# Changing a minibinder against a Chlamydiota pseudouridine synthase

The target is a pseudouridine synthase RsuA/RluA-like domain-containing protein from unclassified Chlamydiota, or possibly one domain of it.

Target sequence: MKQLDKENLYNILFIDNHLLVVNKSADFLTQGEEGTINLQDILKNDLKKKFQKKSVFLHALYRLDKPVSGILVFLRSQKALSRMNEDMRNKKINKKYLAVCENIFLEKEKVLENFLIHGSFKAKIVQKESANAKKAILKYKVLKEKNNLSLIEIDLITGRYHQIRAQLSNISHPVLGDKKYGSKKDFKKIALECVEISLIHPTLKEEKVFKIDSTLKF

Starting binder: MTREERRKEMEKKVAEELEKNGNVITIELLAEIVEFLNDPKVKEFLKKQGYEFKVFKNGAIQSRRVEKQ

A model of the two together, with the target as the first chain:
């Protein structure tokens, strides 16, 4: 029973008939092919056992990259998924991240706007919008600086593949430990975590805010 | 079984499952403990295990990790 080192793989933050909100640890897939170890399948199997069913509805609202930790929202009904996907498209869902980045930022607060291509291995920033190059927008604010590292807060406006990692690297501030995007320093995992999500509950129609205490402190 | 006996059985199961599962309370296990989440003895037990829970009127459950005692 110790095959995966289950300590802190995830913990449930909130559950009701429509939402399942969890805190995902780093180095754990959100979704994957059948037979792979991923959080969505683990949670589905747990639900099947509880309700003694062959299948259950459970779908992630968004993904976190395997090395990224933090808050994930799963929808437990088609109605909830449809409504939350619409809210995501209409920018009514707000996601906030913390990151530790290399180097001291010249501009302490800025909106980054780029066009990203979804590659098979990493995202690529390009100069023009196209069928394969989608607009990517985030806002960051530097919270602390120490030892040539910066702790930043990120409001994620769009959710493109590897967006935060690519956009920060593009301005010479790679996320600490993110070797794929140019970090020169070791870290146990990459220093990027989803720490807050704000949404409107799909049936109760009231604002819900889910927060965690970040593991990224210096 | 009495309620007190069920509570003690539940706490024993939670401790055993947490040891086996790396301090993860699964959905299945949560369903077994929900009956007791408002009991002060159970709240104290779970806090020692690193968990706090809140149960809402509509049956929703909120939880968070806390420092073990």
């Amino acid at each position: 029973m110790k095959q995966l080192d289950k300590e802190n793989l995830y913990n449930i933050l909130f559950i009701d008939n429509h939402l399942l909100v969890v805190n995902k640890s780093a180095d754990f897939l959100t979704q994957g092919e059948e037979g792979t170890i991923n959080l969505q399948d683990i949670l589905k199997n747990d639900l099947k056992k509880k309700f003694q069913k062959k299948s259950v509805f459970l779908h992630a609202l968004y993904r976190l990259d395997k090395p990224v930790s933090g808050i994930l929202v799963f929808l437990r009904s088609q109605k909830a998924l449809s409504r939350m996907n619409e809210d995501m498209r209409n920018k009514k869902i707000n996601k906030k991240y913390l990151a530790v980045c290399e180097n001291i930022f010249l501009e302490k607060e800025k909106v980054l706007e780029n066009f990203l291509i979804h590659g098979s291995f990493k995202a690529k920033i390009v100069q023009k919008e196209s069928a394969n190059a989608k607009k990517a927008i985030l806002k960051y604010k530097v919270l602390k600086e120490k030892n040539n590292l910066s702790l930043i807060e990120i409001d994620l406006i769009t959710g493109r593949y590897h967006q935060i990692r690519a956009q920060l690297s593009n301005i010479s501030h790679p996320v600490l430990g993110d070797k794929k995007y140019g970090s020169k320093k070791d870290f146990k995992k990459i220093a990027l975590e989803c720490v807050e999500i704000s949404l409107i509950h799909p049936t109760l129609k009231e604002e819900k805010v889910f927060k965690i205490d970040s593991t990224l402190k210096f | 079984m009495t309620r007190e006996e069920r509570r003690k059985e539940m706490e024993k199961k939670v401790a055993e499952e947490l040891e086996k599962n790396g301090n993860v309370i699964t959905i299945e296990l949560l369903a077994e403990i929900v009956e007791f989440l408002n009991d002060p003895k159970v709240k104290e037990f779970l806090k020692k295990q690193g968990y706090e829970f809140k149960v809402f009127k509509n049956g929703a459950i909120q939880s968070r990790r806390v420092e073990k005692q």

Every structure and binding outcome here is predicted by computation rather than measured.

## Step 1: Val24Gln + Ser63Val

Does this variant retain less affinity than the starting binder?

Prediction: No, it holds more and becomes the running best. In a binder loop, Val24 only grazes target Asn8 and Tyr10, whereas the longer, polar Gln24 rests against Asn8 and hydrogen-bonds to the backbone of Leu9 and Tyr10. On the binder's second strand, Val63 trades serine's hydrogen bond to the target Ile12 backbone for nonpolar contact with that residue, keeping the backbone pairing with Leu13. Either change could account for the gain.

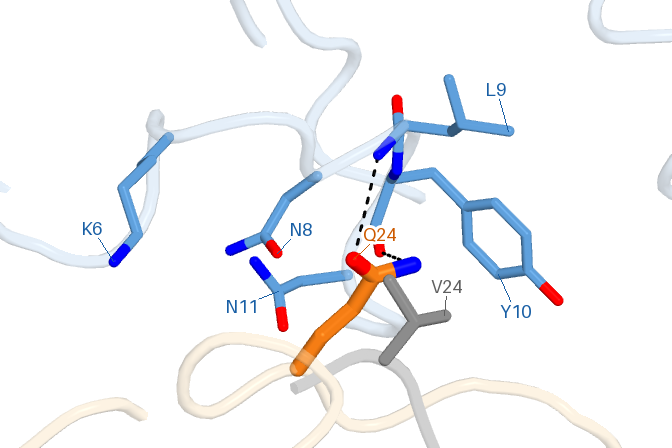
Val24Gln near target Asn8, Leu9 and Tyr10, with the old side chain gray, the new one orange and target residues blue. Dashes in these pictures mark polar contacts in a single prediction; the description keeps to bonds found in a majority of the models.

## Step 2: Ile27Val

Is this variant worth pursuing for binding?

Prediction: No, it binds far worse. Ile27, in the binder's second helix, nestles against target Ile12, Leu43, Asp46, Leu47 and Lys50, while its backbone hydrogen-bonds to Tyr10. With valine, no reliable complex emerges. Losing just a methyl group is costly, which suggests that this largely hydrophobic site needs close filling.

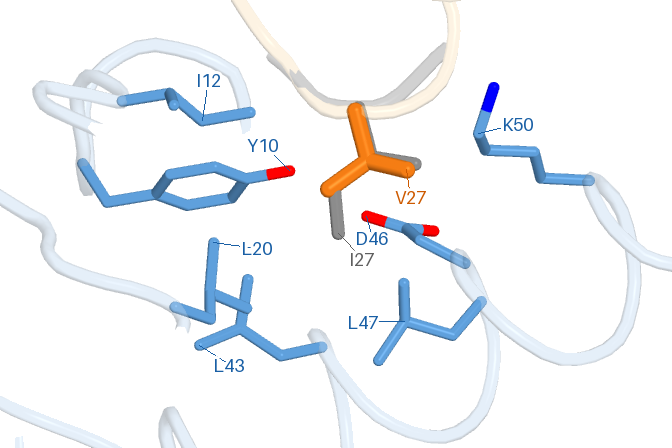
Ile27Val among target Tyr10, Ile12, Leu43, Asp46, Leu47 and Lys50.

## Step 3: Gly22Val + Ala60Val

Hypothetically, would these changes make binding worse or better?

Prediction: Far worse. Gly22, in a binder loop, brushes target Asn8, and Ala60, on the second strand, sits against target Phe14 and Asp16. The variant has no dependable bound position. Branched valine might strain the loop at 22 or crowd the target at 60, but the two effects cannot be separated.

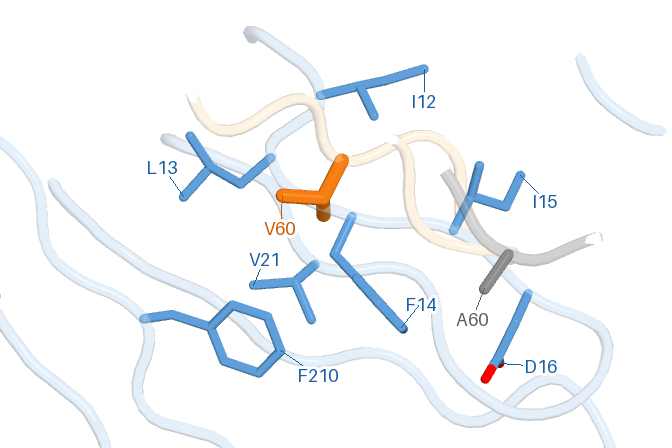
Ala60Val, overlaid on the earlier design's pose, near target Phe14, Ile15 and Asp16.

## Step 4: Glu28Asp + Tyr51Gln

Does this pair give better affinity than the running best has?

Prediction: No, far poorer affinity. Glu28, in the binder's second helix, has no lasting target contact, and Tyr51, on its first strand, only skims target Asn11. These sparse contacts do not explain why the variant's placement becomes uncertain. Aspartate suits helices less well than glutamate, and losing an aromatic ring could loosen the binder's fold.

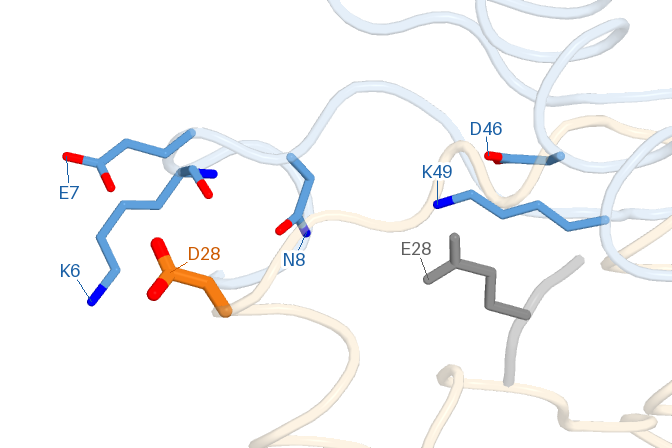
Glu28Asp, overlaid on the earlier design's pose, with target Asn8, Asp46 and Lys49.

## Step 5: Glu28Leu + Arg65Tyr

Does this variant outperform the running best at binding?

Prediction: No, it underperforms by a wide margin. Neither Glu28 in the binder's second helix nor Arg65 on its second strand steadily touches the target, yet swapping these charges for hydrophobic groups leaves no convincing complex. The contacts offer no reason. Both variants lacking Glu28 fare badly, though each carries another change.

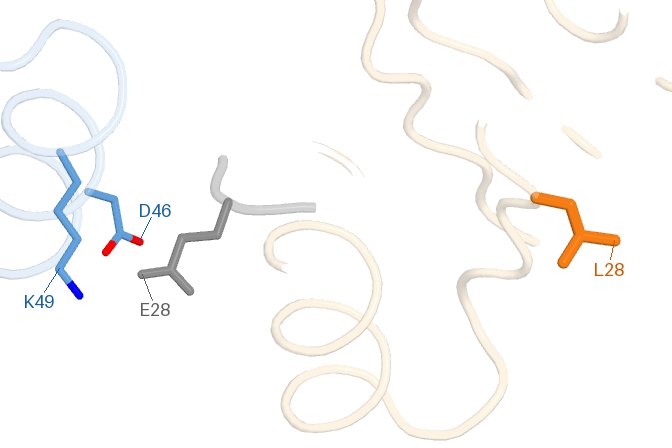
Glu28Leu, overlaid on the earlier design's pose, near target Asp46 and Lys49.

## Step 6: Gln62Phe

What is the call on this change: keep, cut or indifferent?

Prediction: Cut; binding worsens sharply. Gln62, on the binder's second strand, lies against target Phe14. Pairing that ring with another phenylalanine sounds attractive, but the variant finds no trustworthy placement. A rigid ring may fit poorly where flexible glutamine can adapt.

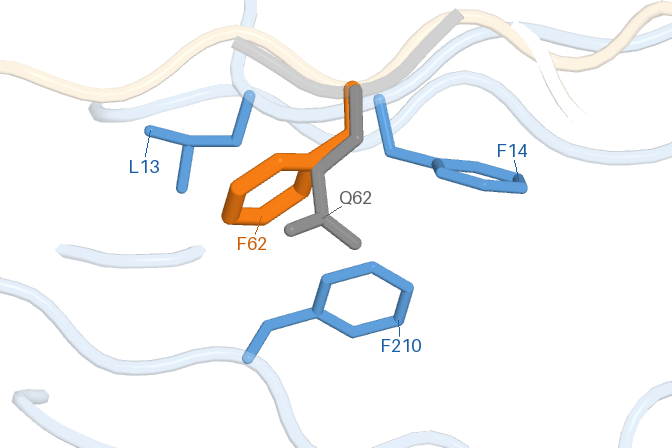
Gln62Phe, overlaid on the earlier design's pose, beside target Leu13, Phe14 and Phe210.

## Step 7: Ile25Val + Phe56Leu

Does this variant retain less affinity than the running best?

Prediction: Yes, much less. The backbone of binder loop residue Ile25 hydrogen-bonds to target Asn11 and to the backbone of Ile12, while Phe56, on the first strand, lightly touches target Phe14. With both side chains smaller, no binding arrangement is well supported. Valine can make the same backbone bonds, so lost side-chain packing is a plausible cause, at either position.

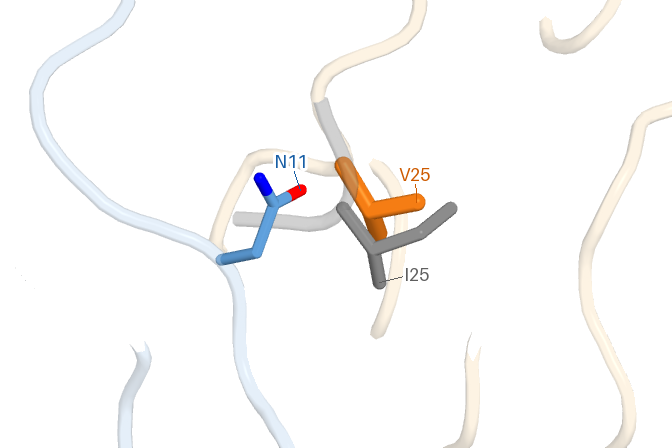
Ile25Val, overlaid on the earlier design's pose, next to target Asn11.

## Step 8: Ala60Gly

Is this variant worth pursuing for binding?

Prediction: Yes, it binds better and becomes the running best. Ala60 presses on target Phe14 and Asp16, whereas Gly60 only grazes them and Ile15. The gains appear nearby: binder Phe56 now packs against Phe14, and binder Asn58 hydrogen-bonds to Asp16, although Gln24 loses its bond to the target Tyr10 backbone. Removing the methyl group probably lets this end of the binder settle closer, which also fits the poor showing of the Val60 variant in step 3.

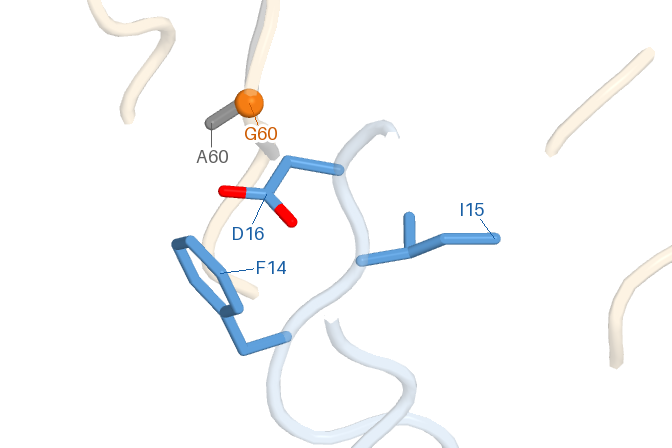
Ala60Gly beside target Phe14, Ile15 and Asp16.

## Step 9: Val63Tyr

Hypothetically, would this change make binding worse or better?

Prediction: Far worse. Binder Val63 rests on target Ile12 and pairs its backbone with Leu13, but tyrosine yields no reliable complex. Serine and valine both allow that pairing, so the large ring probably lacks room where the strands meet.

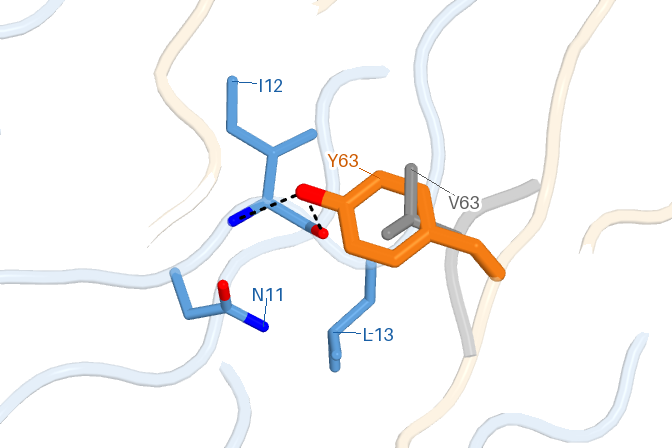
Val63Tyr near target Asn11, Ile12 and Leu13.

## Step 10: Phe56Leu

Does this change give better affinity than the running best has?

Prediction: No, far poorer affinity. Binder Phe56 now lies against target Phe14, and with leucine the binder cannot be placed with confidence. Leucine is hydrophobic too, so the ring's flat shape or reach seems to matter. This change may also have been enough to cause the loss in step 7.

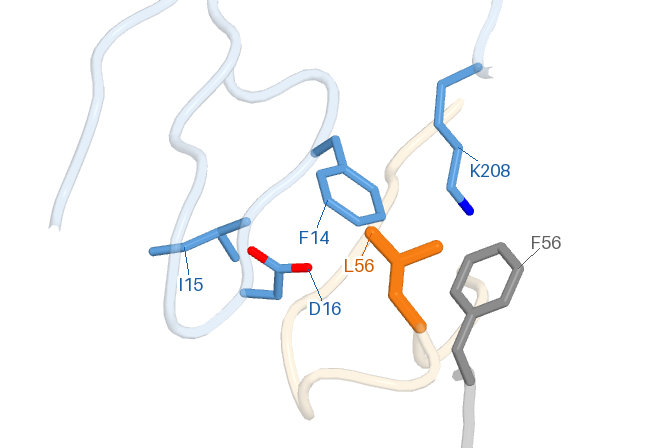
Phe56Leu, overlaid on the earlier design's pose, near target Phe14, Asp16 and Lys208.

## Step 11: Ile25Val + Ile27Leu

Does this variant outperform the running best at binding?

Prediction: No, it underperforms. Binder Val25 preserves the backbone bonds to target Asn11 and Ile12. Leu27 keeps the bond to Tyr10 and still meets Ile12, Asp46 and Leu47, but no longer packs on Tyr10 or Lys50. Binder Leu30 also loses Ile12. Together with step 2, this suggests that isoleucine's shape matters at 27, though Val25 may share the cost.

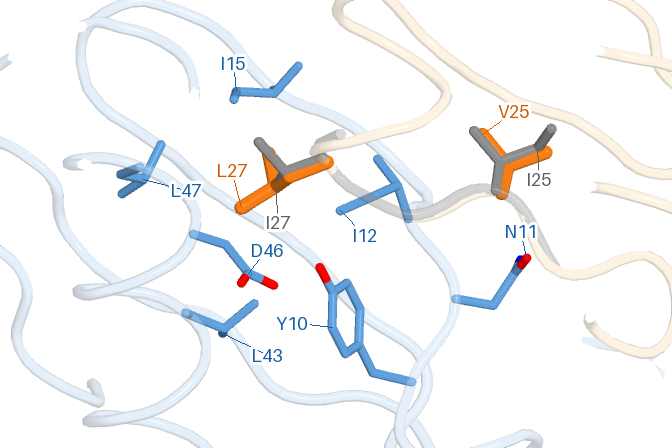
Ile27Leu and Ile25Val with target Tyr10, Asn11, Ile12, Asp46 and Leu47.

## Step 12: Val34Glu

What is the call on this change: keep, cut or indifferent?

Prediction: Keep; binding improves, making this the running best. Val34, in the binder's second helix, has no steady contact with the target. Glutamate is longer and negatively charged, and forms a salt bridge with target Lys50. That attraction, beside the packing from binder Ile27 and Ala31, likely explains the gain.

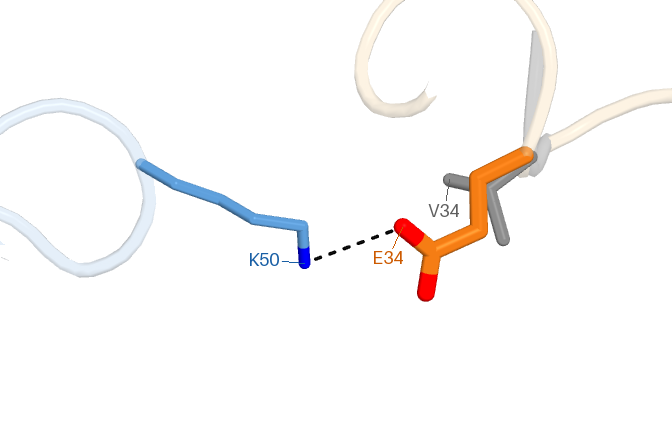
Val34Glu next to target Lys50.

## Step 13: Asn23Phe

Does this variant retain less affinity than the running best?

Prediction: Yes, it retains less. At this binder loop position, phenylalanine only brushes target Asn11, just as asparagine does. Elsewhere, binder Tyr51 loses a hydrogen bond to Asn11, while Asn58 gains contact with target Leu204. The ring finds no useful packing and may disturb the polar arrangement around Asn11.

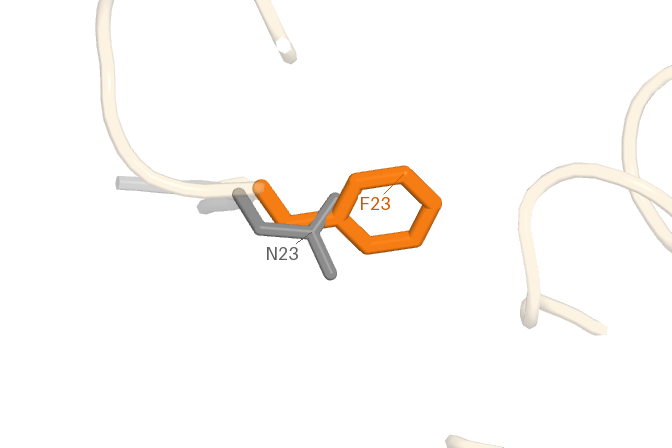
Asn23Phe, with no target residue close enough to be drawn.

## Step 14: Glu17Leu + Asn58Asp

Is this variant worth pursuing for binding?

Prediction: No, it binds far worse. Position 17, in the binder's first helix, has no steady target contact with either side chain. In a binder loop, Asp58 touches target Leu204 but replaces the hydrogen bond to Asp16 with a close approach of like charges. Binder Gln24 regains its bond to the target Tyr10 backbone, but Ile27 loses its hold on Tyr10, and binder Asn21 comes away from target Glu7. Repulsion is a likely contributor, though it is not tested alone.

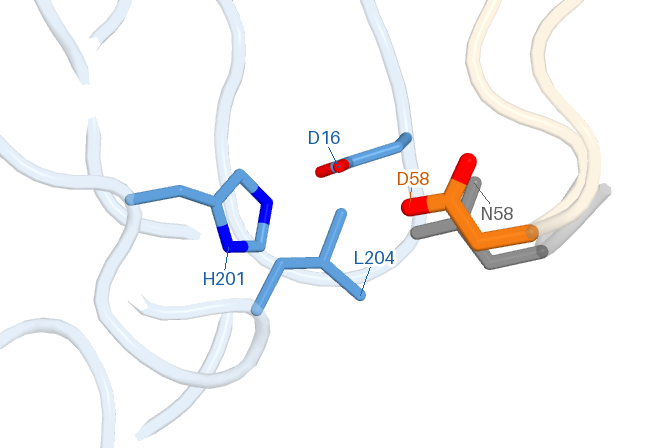
Asn58Asp near target Asp16, His201 and Leu204.

## Step 15: Asn23Ile + Ile25Leu

Hypothetically, would these changes make binding worse or better?

Prediction: Far worse. Binder Ile23 still just skims target Asn11, and Leu25 keeps the backbone bonds to Asn11 and Ile12. As in step 13, binder Asn58 gains target Leu204 and Tyr51 loses its bond to Asn11; binder Asn21 also leaves target Glu7. A hydrophobic residue at 23 may again unsettle the loop, but the contacts hardly explain so large a drop.

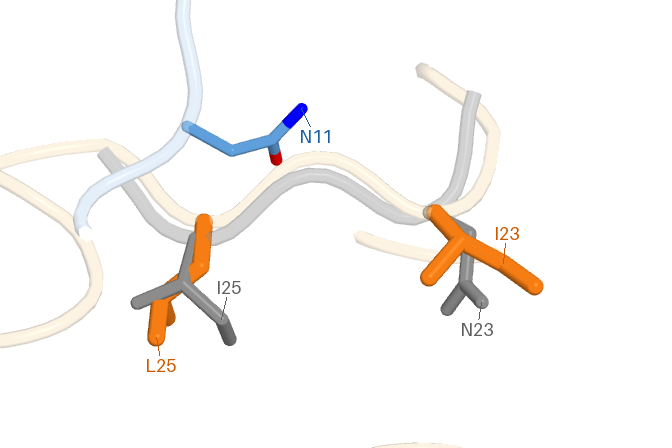
Ile25Leu and Asn23Ile near target Asn11.

## Step 16: Glu17Leu + Arg65Lys

Does this pair give better affinity than the running best has?

Prediction: No, poorer affinity. Neither binder position steadily contacts the target, before or after. Even so, binder Asn21 loses target Glu7, Thr26 stops packing on Tyr10, and Ile27 loses its bond to Tyr10. Binder Gln24 bonds to the Tyr10 backbone again, and Asn58 touches target Leu204. Similar shifts appear in step 14, so the shared Glu17Leu may act indirectly, and the steeper loss there may reflect Asp58.

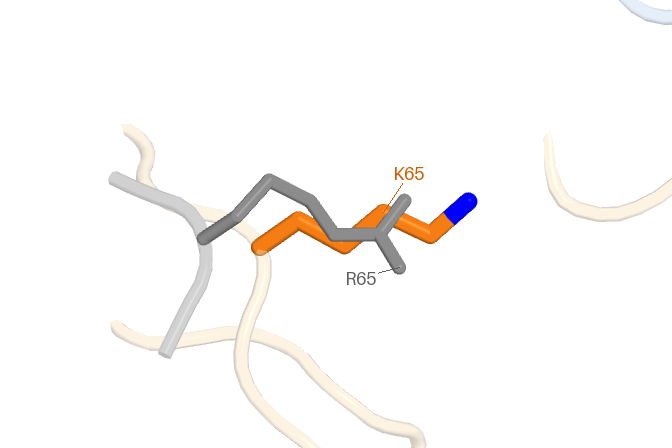
Arg65Lys, with no target residue near enough to be drawn.

## Step 17: Arg3Tyr + Phe56Tyr

Does this variant outperform the running best at binding?

Prediction: No, they perform about alike, and the running best stays. Position 3, in the binder's first helix, makes no lasting target contact either way. Binder Tyr56 lies against target Phe14 as phenylalanine does. Set beside leucine's result, this supports a need for an aromatic ring, with no evident benefit from the hydroxyl.

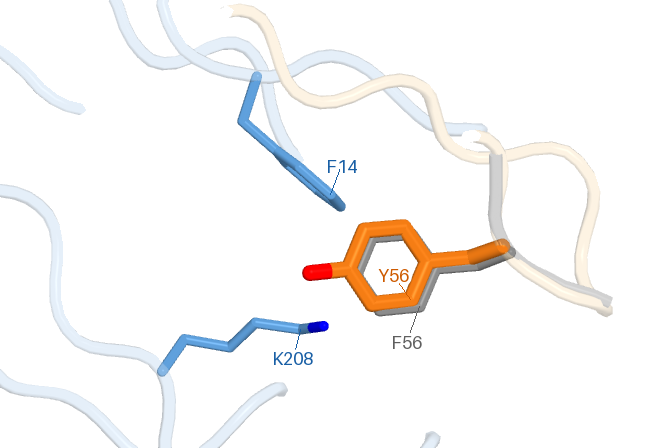
Phe56Tyr beside target Phe14 and Lys208.

## The overall best design

The best design carries Val24Gln + Ser63Val + Ala60Gly + Val34Glu. It is predicted to bind far better than the start, with a confidently modelled interface.

Final binder: MTREERRKEMEKKVAEELEKNGNQITIELLAEIEEFLNDPKVKEFLKKQGYEFKVFKNGGIQVRRVEKQ

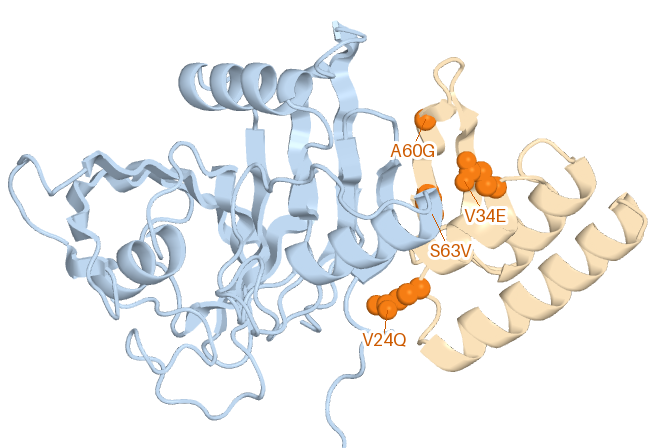
The whole final complex, with the target pale blue, the binder pale orange and side chains that differ from the start as orange spheres.

## What this target wants

The predictions favor a binder that follows the target strand from Tyr10 to Ile15 with backbone hydrogen bonds: binder Ile25 to Asn11 and Ile12, Ile27 to Tyr10, Ile61 to Ile15, and Val63 to Leu13. Side chains then need to fit closely. Isoleucine suits position 27, between target Ile12, Leu47 and Lys50, with binder Leu30 and Ala31 alongside. Around target Phe14, the favored binder residues are an aromatic at 56, glycine at 60 and glutamine at 62, with compact valine nearby at 63.

At the edges, the predictions favor polar partners: binder Glu34 for target Lys50, neutral Asn58 for Asp16, and Tyr51 for Asn11. Gln24 lies against target Asn8 and Asn11, though its benefit is never separated from that of Val63.

They disfavor valine at binder position 27, leucine at 56, and aromatic rings at 23, 62 or 63. Evidence from paired changes also argues against leucine at 27, a negative charge at 58 and replacing Ile25. Even binder positions with no steady target contact, such as 17, 28 and 65, should not be assumed free to change.